# Side-chain edits to an antibody Fv against a DUF721 domain-containing protein

A lone tryptophan sat among arginines and acidic residues at the largely helical binding site of the target, a DUF721 domain-containing protein from Gammaproteobacteria. All structures and binding effects described here came from calculation rather than experiment.

Target sequence: MSNNKPKSLSELLSSPKSQIGQLAARARAKVALTDHIRKGLAPDLAAELINCTLQDDGTLVIRASSPEWATRLRFDSERLLELGRQRHPGATQVKVKVAHPGY

Starting Fv: VH: EVQLVQSGGGLVQPGRSLRLSCTASGFNFSESFFSWVRQAPGKGLEWVGFILSKADGYTTEYAASVKGRFTISRDDSKSIAYLQMNSLKTEDTAVYYCTRMKSSRPYWGQGTLVTVSS VL: DVVMTQSPLSLPVTPGEPASISCRSSQSYLSSSGPNLLDWYLQKPGQSPQLLIYLVSNRASGVPDRFSGSGSGTDFTLKISRVEAEDVGVYYCMQLGPSQPFTFGPGTKVDIK

Backbone model:
């Protein structure tokens, strides 16, 4: 966490060595990936894509607002993978899930 | 160029089984999911079922009219989707299409006629 | 179960005139911020179905702008502003849902008078 003297929130969030800074970096990467993929989709489809993450095994996980929108996003799994690879060339496959509370 | 080439089909007696094949080319098969849709002679379209990708667990769903009798499978190494039809009934008589569903341009096979008649 | 209906079931047309096809769903799957999960397909004689309109109002690739879709909730309309001879065939609406992923309407046969 922080050392014995206070640091600004900005300093903590920008430090790659603090545990808080690492969590913040992961959150920023998740938002950036999600925003990137949403920009490459039709607006109505993008609105129902809640978030995206990349797993260590190269699986791009797409989380949809509902089961029927998960089915709809799977229509575009090849496009979703292409978009994900623009940020993470190591992405190998797309998995689509329904977002749960707390995700 | 995307192609979905269907094979199988024909005339069978009620109670018998038949397997349809749908061979795909020109796209990333492993990232796609596939539906089967049928059309009885002179009638409308009816969704039969689908199979999801490996990443989505190869999950299958079926229309109530065929659930328990039909099984959808795929062989990603051969780029083939299958429809296994068991305990066929006369009301299963139809042209069967395989389709790769897509937001702006789905791809459909040419259709395979299955006739179930005594 | 979702029931889809279409009206009319048969639509004779004169080339150059407008045409309108209605689709009604027994259930609504409204999105939080966008149109329903409803598509329109055309099956021309002797052909496999082709997509015309996706997500209520978006034209598929290569579809002429004389085709338009509208609606929300349970009521949807496909319009052809000026029918051409190549527009003959059967028009289907289709809705995605949580319990049955795809449900087609019964079709509207459009034919030249």

Numbering was sequential within each chain. Fv residues are marked VH or VL, and unmarked residues belong to the target. Each design was compared with the template, the best design up to that point.

## VL N36K

VL N36K improved predicted binding. The CDR-L1 asparagine had made no stable contact, whereas lysine formed a salt bridge with D44 and lay against W69. Its long, positively tipped side chain probably suited this pairing of acid and aromatic ring. Neighboring contacts also shifted, with VL Y29 reaching E68 and VL S33 reaching W69. This design became the template.

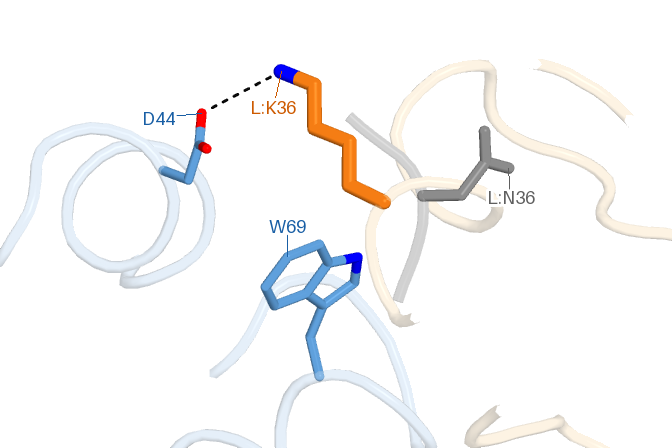
VL N36K beside D44 and W69, with the old side chain gray, the new one orange and target residues blue. These views use one predicted model apiece and draw its polar contacts as dashes; a bond that most other predictions lack is treated as absent in the text.

## VL L37F

With VL L37F, predicted binding was much weaker. Leucine in CDR-L1 had rested against E68, W69 and R72. Phenylalanine lost the R72 contact, and the hydrogen bonds from VL S33 to W69 and VH S103 to R72 disappeared, suggesting that the rigid ring fitted poorly.

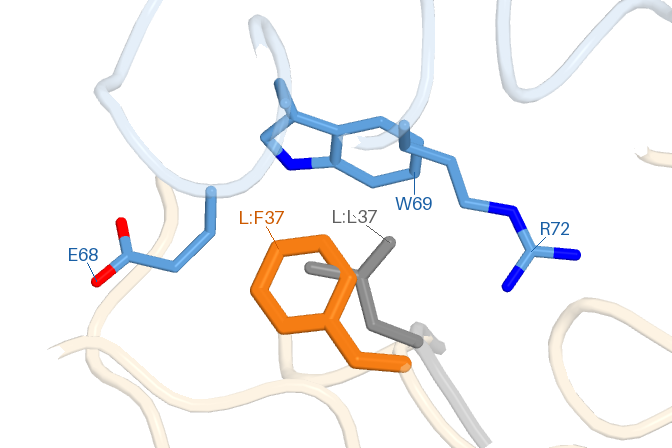
VL L37F with E68, W69 and R72.

## VH L52E + VH K102S

The pair VH L52E + VH K102S ranked higher. In CDR-H2, glutamate preserved the leucine's packing against R74 and added a salt bridge, while VH F33 gained contact with T71. CDR-H3 position 102 only grazed the target with either side chain. The new charge pair was the likelier cause, although the edits were not separated. Both entered the template.

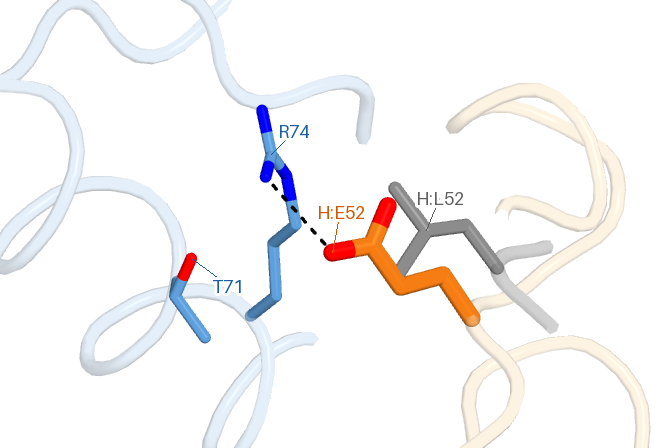
VH L52E with T71 and R74.

## VL N58D

Predicted binding was essentially unchanged by VL N58D. The CDR-L2 asparagine had only brushed A42 and D44. Aspartate placed a negative charge near D44, apparently at little cost at this peripheral position. The edit was not retained.

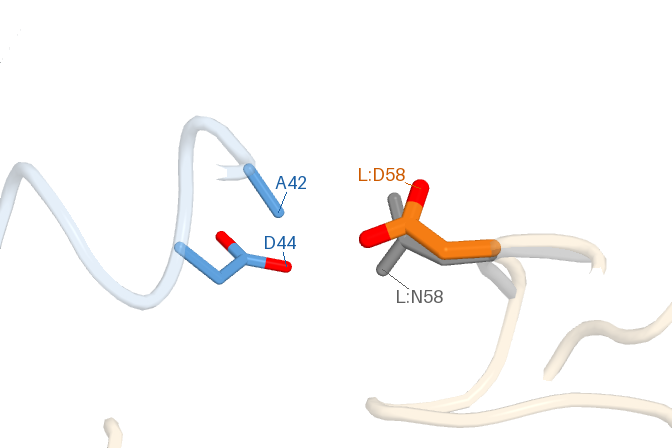
VL N58D near A42 and D44.

## VH E31L + VH E52R

Together, VH E31L + VH E52R reduced predicted binding. Leucine in CDR-H1 still touched E78 and L81 but lost the glutamate's contacts with S77 and Q93 and its hydrogen bond to the V94 backbone. Arginine replaced the salt bridge to R74 with a like charge nearby. Either change could have been responsible.

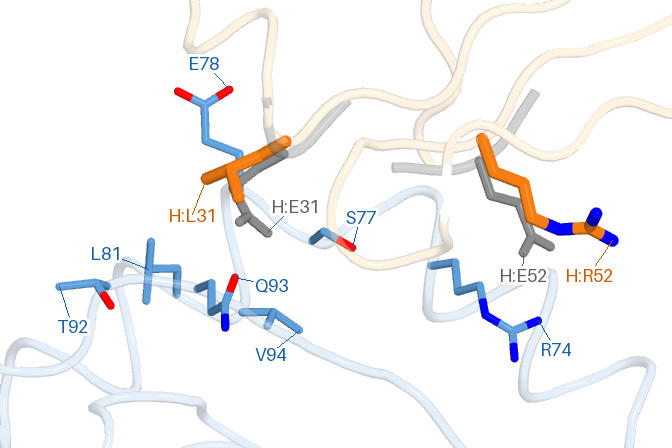
VH E31L + VH E52R with R74, S77, E78, L81 and Q93.

## VH S53D

VH S53D ranked about level with the template and was not kept. Serine and aspartate alike made only glancing contact from CDR-H2. VH E31 lost its Q93 contact and V94 hydrogen bond, which suggested that these were dispensable here.

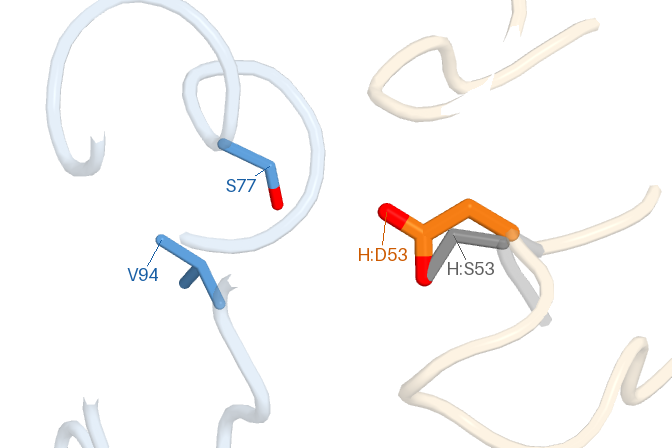
VH S53D near S77 and V94.

## VH S53A + VL L55K

The combination VH S53A + VL L55K ranked far lower, and its placement on the target was unreliable. The serine had scarcely touched V94, but the CDR-L2 leucine had nestled against L45, W69 and R72. A positive charge in this largely nonpolar spot beside an arginine was a plausible, unproven cause.

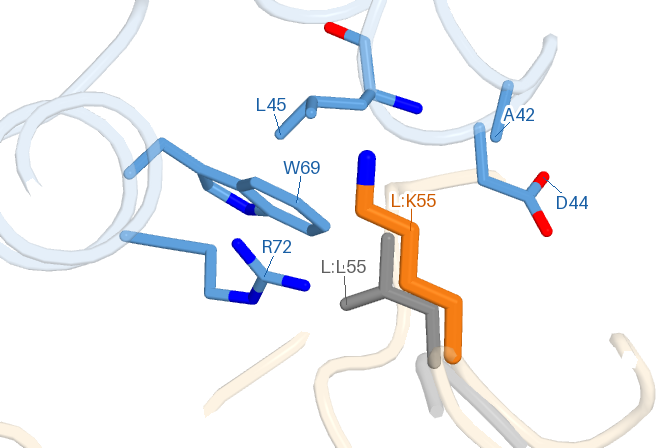
VL L55K superimposed on the template's pose, with A42, D44, L45, W69 and R72.

## VH F33I

VH F33I sharply reduced predicted binding. The CDR-H1 phenylalanine had spanned T71, R74 and F75, while isoleucine missed T71. Nearby, VH E52 no longer packed against R74, VH A55 left K95, and VH D56 lost its hydrogen bond to the V96 backbone. The edit may therefore have unsettled CDR-H2.

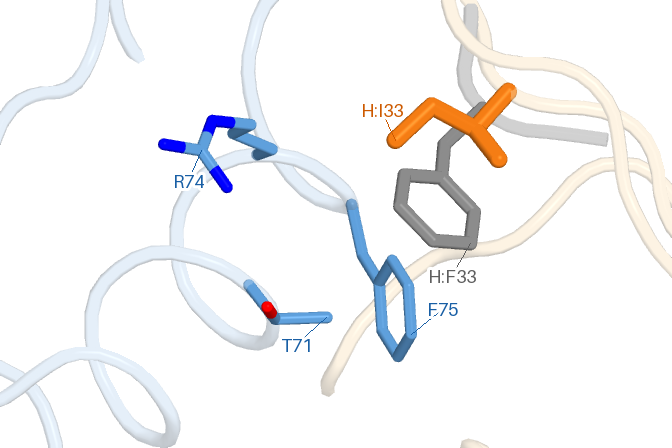
VH F33I with T71, R74 and F75.

## VH F33Y

Predicted binding was weaker with VH F33Y. Tyrosine retained R74 and F75 but lost T71, and VH E52 again stopped packing against R74. An aromatic ring alone was thus insufficient, perhaps because the added hydroxyl disturbed its neighbors.

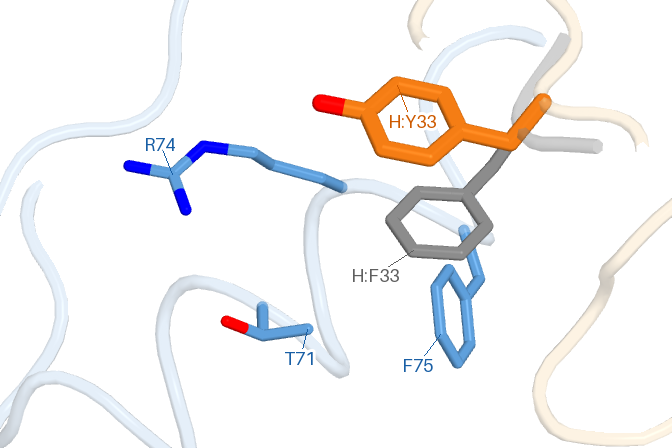
VH F33Y with T71, R74 and F75.

## VL K36Q + VL F102R

For VL K36Q + VL F102R, predicted binding was far weaker, and no dependable complex emerged. Neutral glutamine could not supply the lysine's salt bridge to D44, and arginine put a charge where the CDR-L3 phenylalanine had met F75. Their separate effects were unknown.

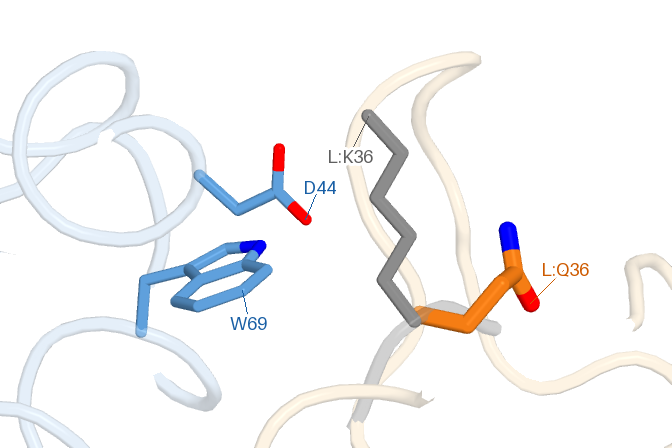
VL K36Q with D44 and W69.

## VH S103V

VH S103V ranked lower. The CDR-H3 serine had hydrogen-bonded to R72 and D76, whereas valine kept only the backbone bond to D76. The flanking serines gained bonds to D76, but these apparently did not make up for the missing hydroxyl. VL L55 also lost contact with R72.

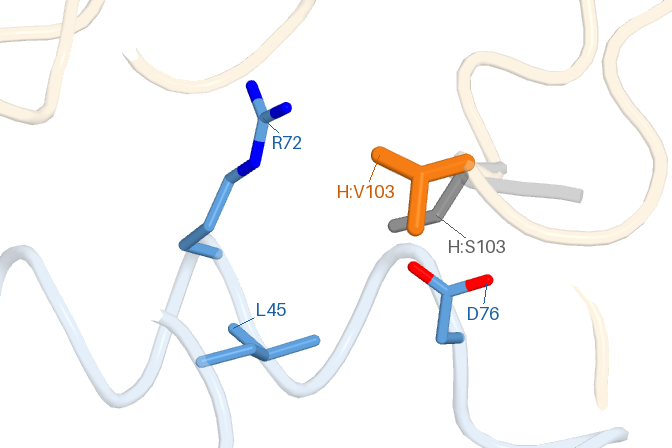
VH S103V with L45, R72 and D76.

## VH N28Y + VH F33D

Predicted binding was reduced by VH N28Y + VH F33D. Tyrosine in CDR-H1 reproduced the asparagine's packing and backbone hydrogen bond with E78. Aspartate touched R74 and F75 but not T71, and formed no salt bridge. Burying a charge beside F75 may have been costly, though neither edit was tested alone.

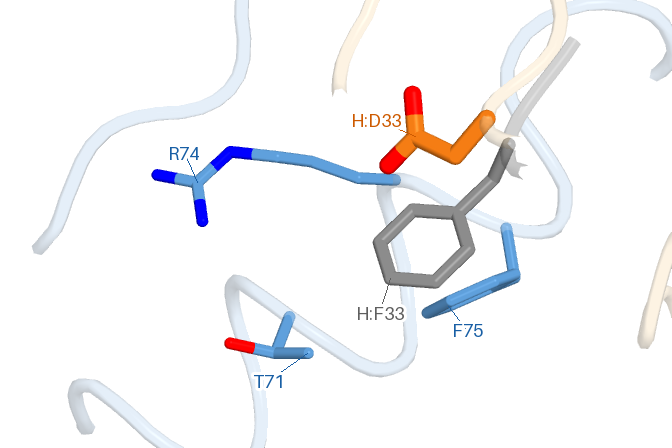
VH F33D with T71, R74 and F75.

## VL L37M + VL L96I

VL L37M + VL L96I gave weaker predicted binding. Methionine touched the same residues as the leucine it replaced. In CDR-L3, isoleucine kept R72 but exchanged T71 for F75, and VH F50 also left T71. Both edits preserved nonpolar character, so shape probably mattered, although the contacts did not single out either one.

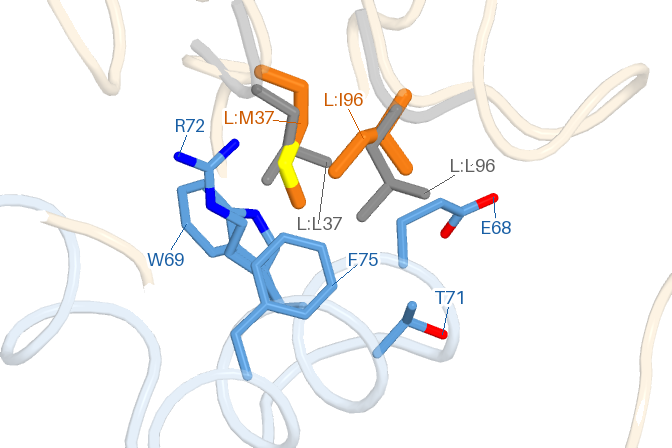
VL L37M + VL L96I with E68, W69, T71, R72 and F75.

## VH E52L + VL Q100P

The design carrying VH E52L + VL Q100P ranked lower. Restoring leucine kept the packing against R74 but removed the salt bridge, and VH F33 and VH F50 lost T71. CDR-L3 position 100 made no lasting contact before or after. This supported a role for the glutamate, though proline could have altered its own loop.

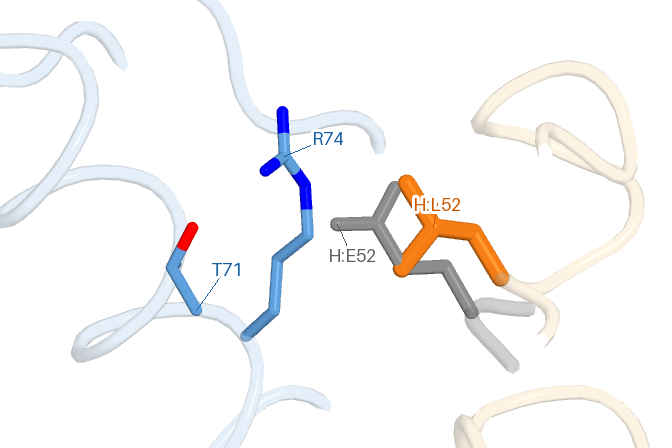
VH E52L with T71 and R74.

## VH F33V + VL F102I

VH F33V + VL F102I left predicted binding about unchanged. Valine kept R74 and F75 but lost T71, and isoleucine only skimmed F75. VH F50 gained contact with F75 and may have compensated for the smaller side chains. Losing T71 therefore could not alone explain the other results at VH position 33, and the contrast with VH F33I was not fully accounted for. Neither edit was kept.

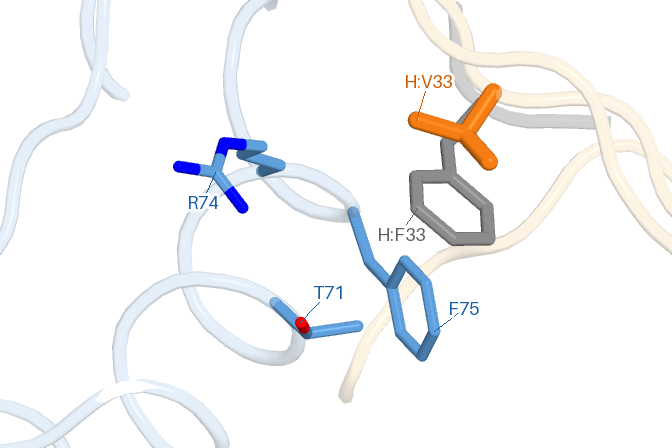
VH F33V with T71, R74 and F75.

## VH A55Q + VL L37D

With VH A55Q + VL L37D, predicted binding was greatly reduced and the binding mode was uncertain. The CDR-H2 alanine had sat against Q93 and K95, where glutamine may have been too large. Aspartate replaced a nonpolar contact with W69 by a negative charge near E68. Either could have disrupted the fit.

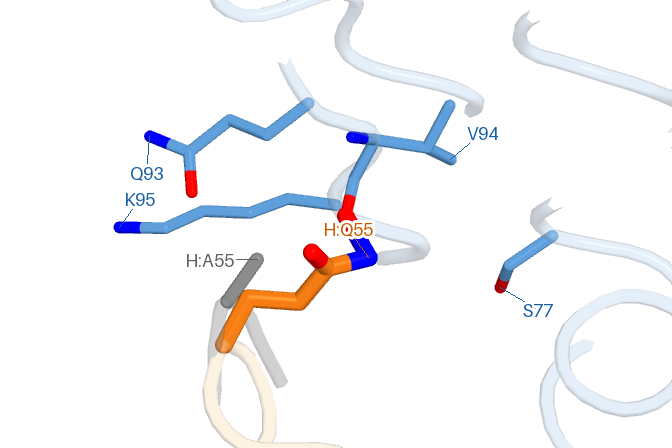
VH A55Q with S77, Q93, V94 and K95.

## Final design

The best design carried VL N36K + VH L52E + VH K102S. It ranked far higher than the starting Fv, and its interface was predicted with confidence.

Final Fv: VH: EVQLVQSGGGLVQPGRSLRLSCTASGFNFSESFFSWVRQAPGKGLEWVGFIESKADGYTTEYAASVKGRFTISRDDSKSIAYLQMNSLKTEDTAVYYCTRMSSSRPYWGQGTLVTVSS VL: DVVMTQSPLSLPVTPGEPASISCRSSQSYLSSSGPKLLDWYLQKPGQSPQLLIYLVSNRASGVPDRFSGSGSGTDFTLKISRVEAEDVGVYYCMQLGPSQPFTFGPGTKVDIK

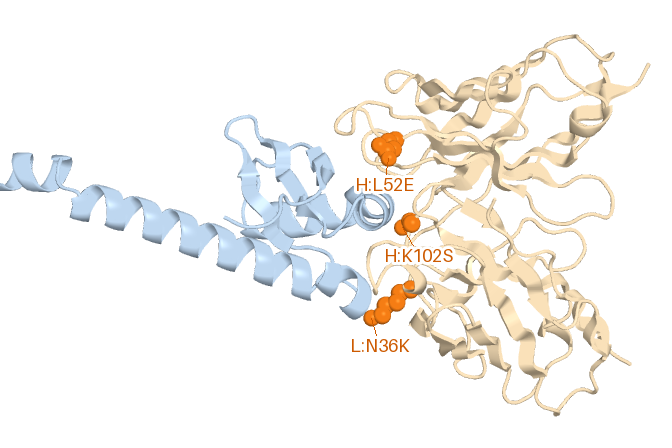
The final complex, with the target pale blue, the Fv pale orange and side chains that differ from the start as orange spheres.

## What the target wanted from a binder

The predictions favored complementary charges around a closely fitted nonpolar center. Lysine at VL 36, meeting D44 and W69, had the clearest support. Glutamate at VH 52 was also favored, joining VH D56 at R74, although it was never tested alone. VH R100 paired with E78 but was not varied.

In the center, the predictions favored leucines at VL 37, 55 and 96 around W69 and R72, and a small hydroxyl-bearing residue at VH 103 beside R72 and D76. Phenylalanines at VH 33 and VL 102 covered F75, with valine and isoleucine, respectively, tolerated as a pair.

Phenylalanine at VL 37, isoleucine or tyrosine at VH 33, and valine at VH 103 were each disfavored. Paired edits also argued against a positive charge facing R74 and against charges at the nonpolar positions. Aspartate at the marginal positions VH 53 and VL 58 offered no predicted gain.